# Designing a minibinder for a cobalamin-binding protein

The target is a cobalamin-binding protein from Bacillota.

Target sequence: MSEQEILEQLAHTVVEGEEETAGVIAQQALDAGIDPGIAIVNGLAKGMETVGHYFESQRYFLPEVVLASLAFQAGVKVLQPHLKATAVKTGVVVLGTVQGDTHDIGKNLVAIMLGAAGFEVHDVGRDVPPEVFAAKVKETRANILGLSALMTTSMAGMKTVIDLLKKEGLREQVKIMIGGAPVSERYAHEIGADAYSVDAVSAVRLAQSLVS

Starting binder: QLYDEFRAAFRDGFRDDVDELAERLRPLADRFPDVDEDDELAKLLRRALRALLKLLKYRRRARENGDEERARFFRRLIRRYFEEIQAPFRELEQ

The structures here are all computer models, so read every effect on binding as a prediction, not a measurement.

## Around the target's E64 and L67

The first mutant, A51R with N65A, is likely a setback. On binder helix 3, A51 only grazes the target's L67, while arginine lies against it and forms a salt bridge with E64. But the binder's R47 and Y81 lose their bonds to that same glutamate, so the new bridge may just displace existing ones. Position 65 makes no lasting contact either way. The starting design remains the baseline.

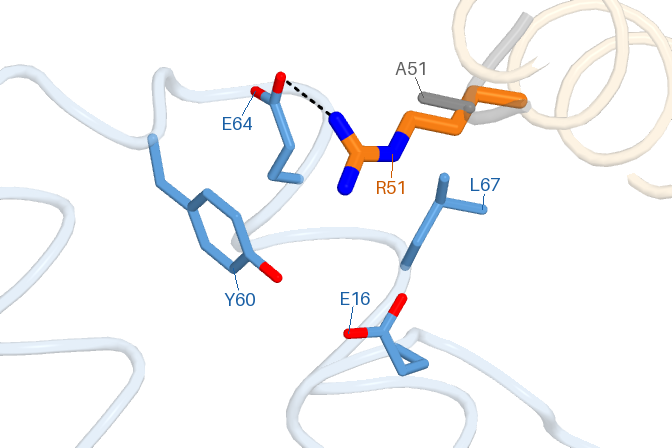
A51R near the target's E16, Y60, E64 and L67, with the old side chain gray, the new one orange and target residues blue. Dashes in these pictures mark polar contacts in a single prediction; only those that persist from model to model count as bonds in the text.

Bottom line on L55I with Y81F: poorer predicted binding. Isoleucine keeps position 55 against the target's L67. On helix 4, Y81 touches the target's F61, P63 and E64 and hydrogen-bonds to E64, whereas phenylalanine lacks the hydroxyl and holds only P63. The binder's Y58 and R61 also lose their bonds to the target's E19, so the cost may be spread across the interface.

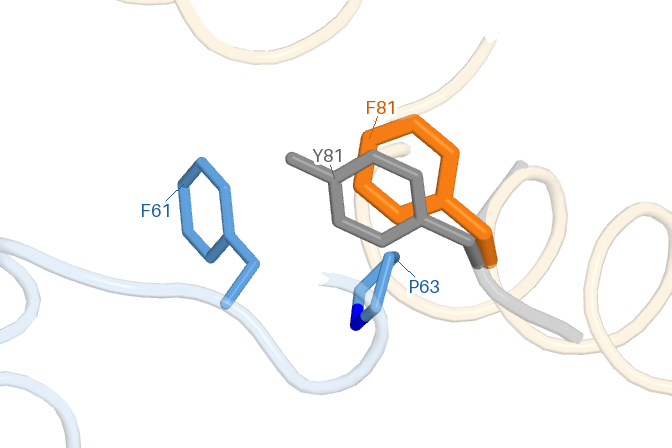
Y81F beside the target's F61 and P63, with the old binder laid onto the new pose.

## Helix 3 and the target's E19 and E20

The next mutant carries Y58H and R80Q, and binding is predicted to improve. Histidine gives up tyrosine's contact with the target's L67 but keeps the hydrogen bond to E19 and the contact with L70. Position 80 skims the target's L62 before and after. Elsewhere, the binder's K54 settles against the target's E18, and F73 against V66, which may help. Neither replacement can be credited alone, and both enter the baseline.

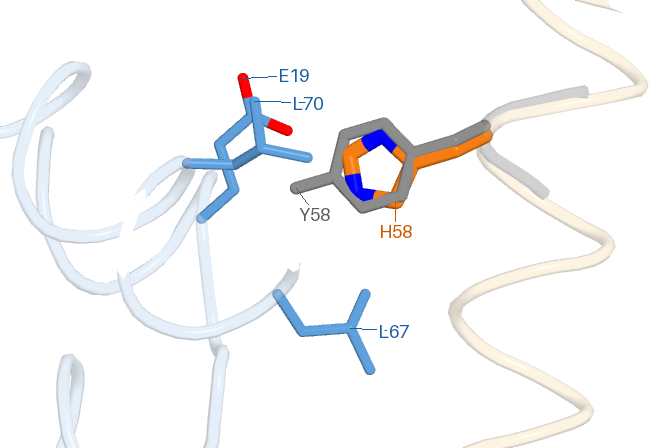
Y58H with the target's E19, L67 and L70.

H58R with R61N is likely a step backward. Arginine at 58 forms a salt bridge with the target's E19 and reaches G17 and L67, but leaves L70. Asparagine at 61 loses arginine's salt bridge to the target's E20, and the binder's K57 lets go of E20 too. Leaving that glutamate unpaired may outweigh the gains.

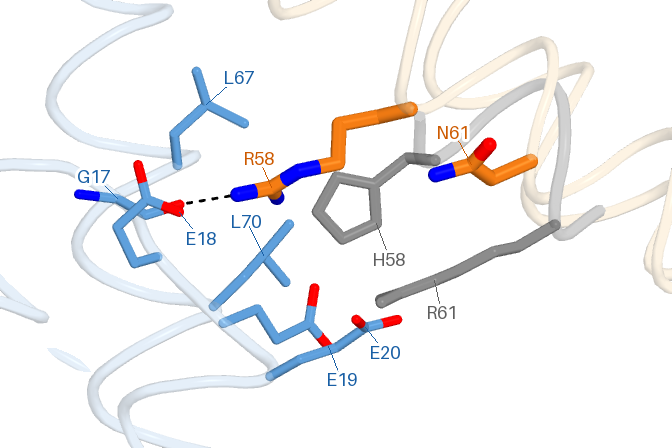
H58R and R61N near the target's G17 to E20, L67 and L70.

## Facing the target's F61 to L67

Bottom line on A51S with F73N: binding is expected to be unaffected. Serine, like alanine, is too short to do more than brush the target's E64 and L67. Asparagine gives up the contact between the binder's F73 and the target's V66, which appears dispensable here.

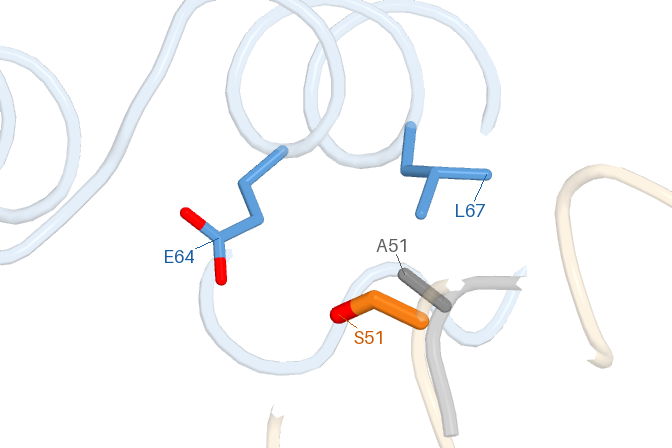
A51S opposite the target's E64 and L67.

Helix 4 is changed by F74M and E84F, and what follows is a large predicted loss of binding. The binder's F74 rests on the target's L70, while flexible methionine only skims V66 and L70. Phenylalanine at 84 touches the target's F61, as glutamate does, but the binder's I85 loses F61 and its L55 loses P63. Looser hydrophobic packing is a plausible cause, and either replacement could be responsible.

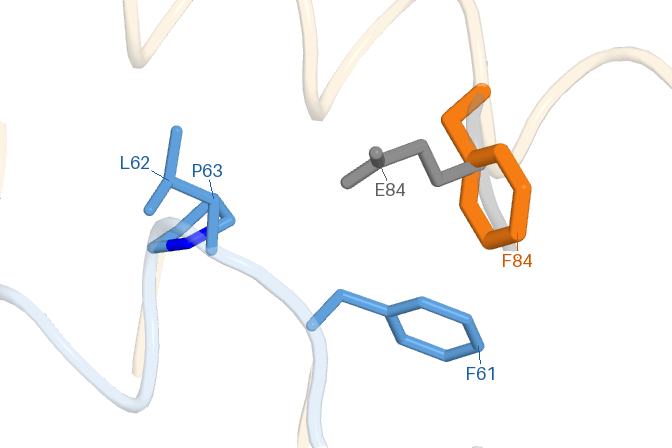
E84F beside the target's F61, L62 and P63.

L77I with Y81G is likely a wash. Isoleucine stays hydrophobic, keeping the target's V66 and trading P63 for L62. Glycine gives up tyrosine's packing and its hydrogen bond to the target's E64. The binder's L44 picks up the target's F61 and its R47 switches its salt bridge from E64 to E16, which may compensate. The baseline stays put.

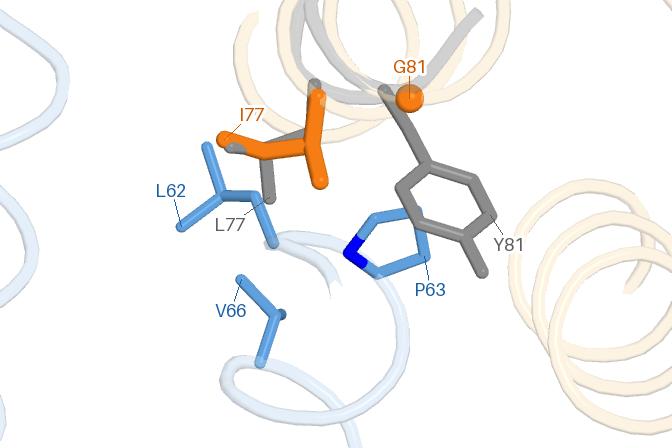
L77I and Y81G near the target's L62, P63 and V66, with the old binder laid onto the new pose.

Bottom line on A51R with K54A: improved binding in the model. Alanine at 54 surrenders lysine's salt bridge to the target's E18 and most of its packing. Arginine at 51, far longer than the alanine it replaces, forms a salt bridge with the target's E16, hydrogen-bonds to Y60 and lies along L67.

In the first mutant, this arginine pairs with E64 instead. Removing the lysine one helical turn away may give it room and reduce charge repulsion, though the two backgrounds differ elsewhere too. Both replacements join the baseline.

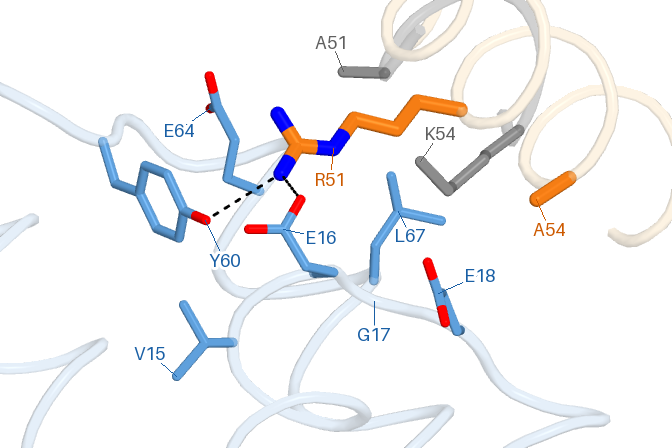
A51R and K54A among the target's V15 to E18, Y60, E64 and L67.

Next come Y81K and E84N, with no net effect predicted. Lysine keeps tyrosine's contact with the target's P63 and forms a salt bridge with E64. Asparagine stays against the target's F61 and removes a negative charge near E64. Both look favorable electrostatically, and the contacts do not explain the lack of gain.

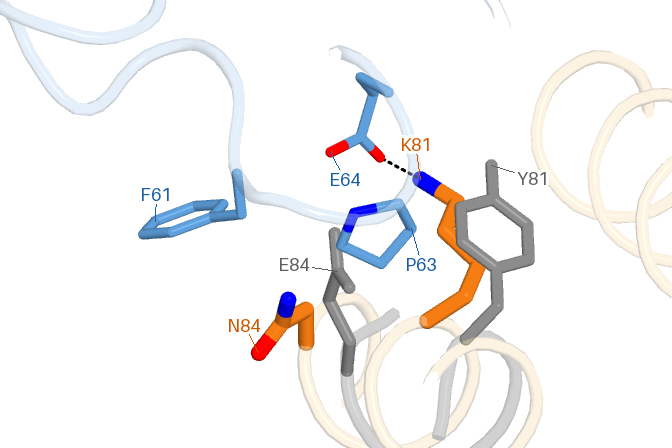
Y81K and E84N with the target's F61, P63 and E64.

Q80I with Y81R is likely a setback. Isoleucine touches the target's P63 just as glutamine does. Arginine forms a salt bridge with E64 but, unlike tyrosine or lysine, does not lie against P63. That loss may contribute, although the earlier glycine mutant gets by with little P63 contact from position 81.

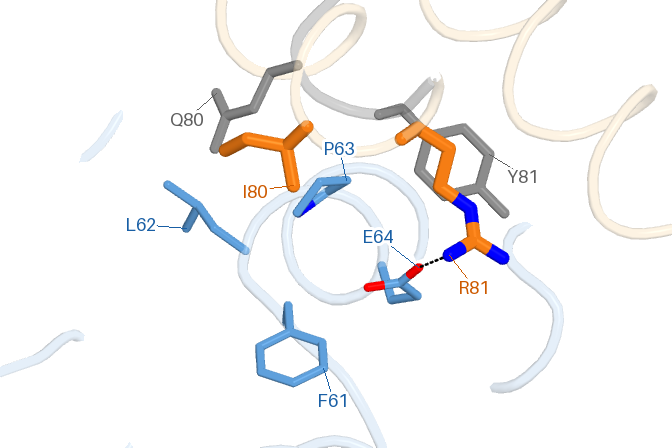
Y81R and Q80I near the target's F61, L62, P63 and E64.

## Along the target's V66, L67 and L70

Bottom line on K57R with F74W: little predicted change. Arginine fails to keep lysine's salt bridge to the target's E20. Tryptophan covers the target's V66 and L70 as phenylalanine does, suggesting that position 74 has room for a larger aromatic ring. Neither replacement is kept.

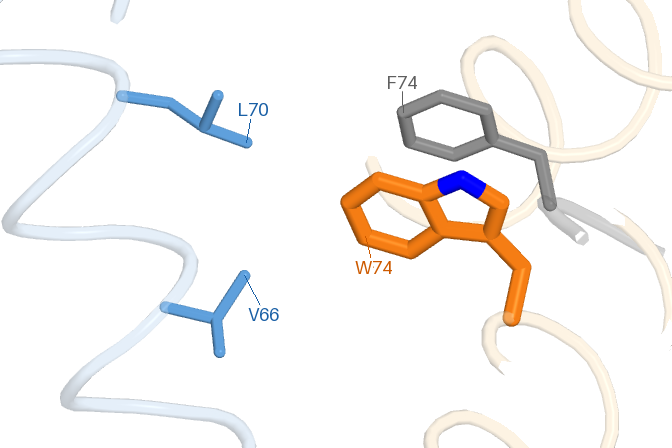
F74W against the target's V66 and L70.

With A54V and L77N, modeled binding falls sharply. Valine adds contact with the target's L67. The binder's L77, however, nestles among the target's L62, P63 and V66, and asparagine makes only glancing contact with them. The salt bridge from binder E69 to target R126 also disappears. Since isoleucine is tolerated at 77, a polar amide in this greasy patch is the likelier culprit, though valine cannot be ruled out.

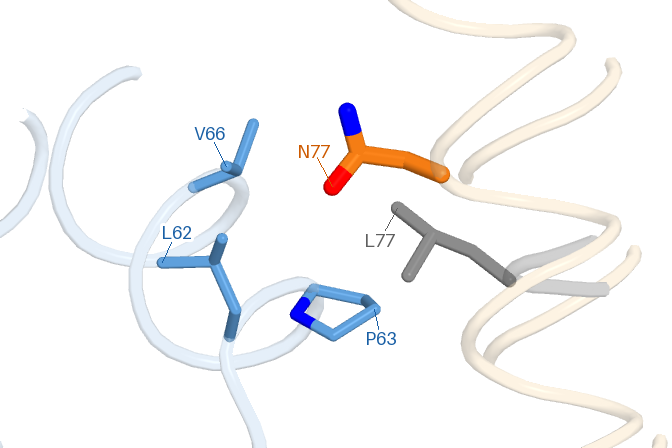
L77N facing the target's L62, P63 and V66.

H58A with Q80D is likely neutral. Alanine loses histidine's hydrogen bond to the target's E19 and most of its contact with L70, while aspartate draws back from P63. The binder's R61 forms a salt bridge with E19, perhaps filling in for the histidine.

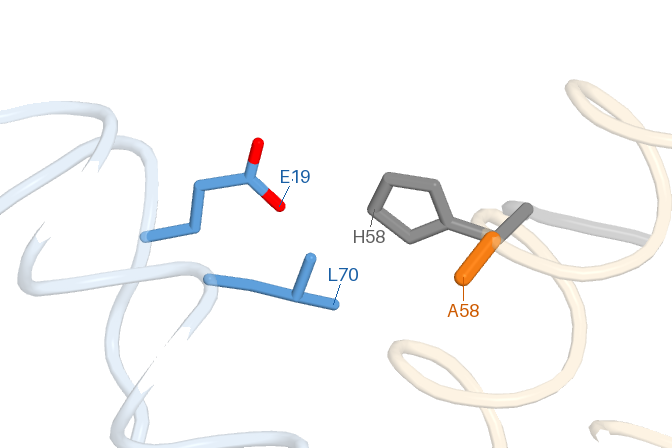
H58A opposite the target's E19 and L70.

Bottom line on R51Y with L55W: much poorer predicted binding. Tyrosine exchanges arginine's bonds to the target's E16 and Y60 for a hydrogen bond to E64 and contact with P63. Tryptophan keeps leucine's contact with L67 and also reaches P63. The whole binder shifts, its F73 and F74 leave the target's V66, and its E69 parts from R126. The added bulk may be levering helix 4 out of place.

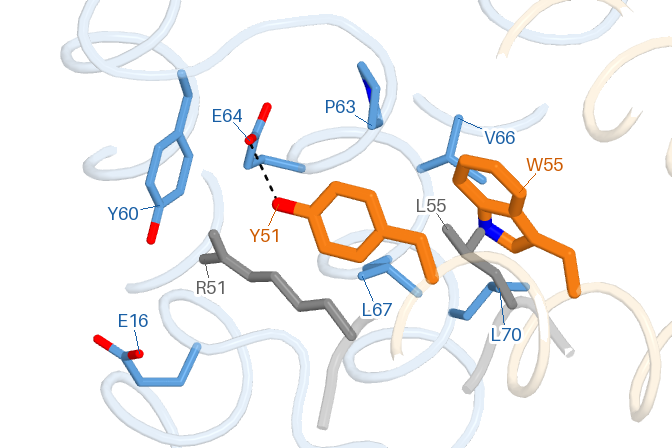
R51Y and L55W near the target's E16, Y60, P63, E64, V66, L67 and L70.

The binder is changed by F73Y and E84D, and binding is expected to hold steady. Tyrosine preserves the ring's contacts with the target's V66 and I105. Aspartate, like glutamate, touches F61 and leaves a negative charge near E64. The baseline is unchanged.

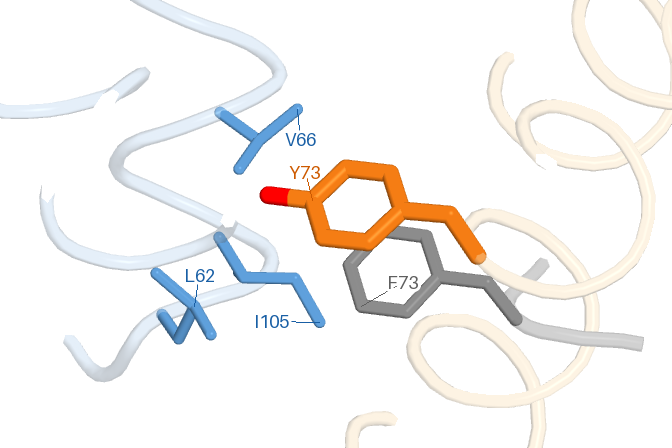
F73Y with the target's L62, V66 and I105.

## What this target wants

The best design carries A51R, K54A, Y58H and R80Q. It is predicted to bind better than the starting design, with a confidently modeled interface.

Final binder: QLYDEFRAAFRDGFRDDVDELAERLRPLADRFPDVDEDDELAKLLRRALRRLLALLKHRRRARENGDEERARFFRRLIRQYFEEIQAPFRELEQ

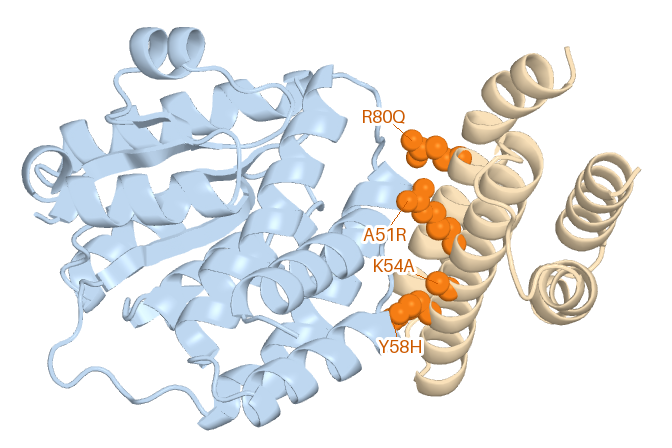
The final complex, with the target pale blue, the binder pale orange and side chains that differ from the start as orange spheres.

The predictions favor a hydrophobic center over the target's L62, P63, V66, L67 and L70. On the binder, that means leucine at 55, an aromatic ring at 74, and leucine or isoleucine at 77.

Around that center, they favor complementary polar groups. The binder's R47 and R51 pair with the target's E16, K57 with E20, H58 with E19, and E69 with R126. Arginine at 51 does best alongside alanine at 54. Positions 58, 73, 80, 81 and 84 accept some substitutions, depending on what changes with them.

The combinations to avoid are those with the largest predicted losses: F74M with E84F, A54V with L77N, and bulky rings at both 51 and 55. A new salt bridge is not enough by itself either, so check which contacts it displaces.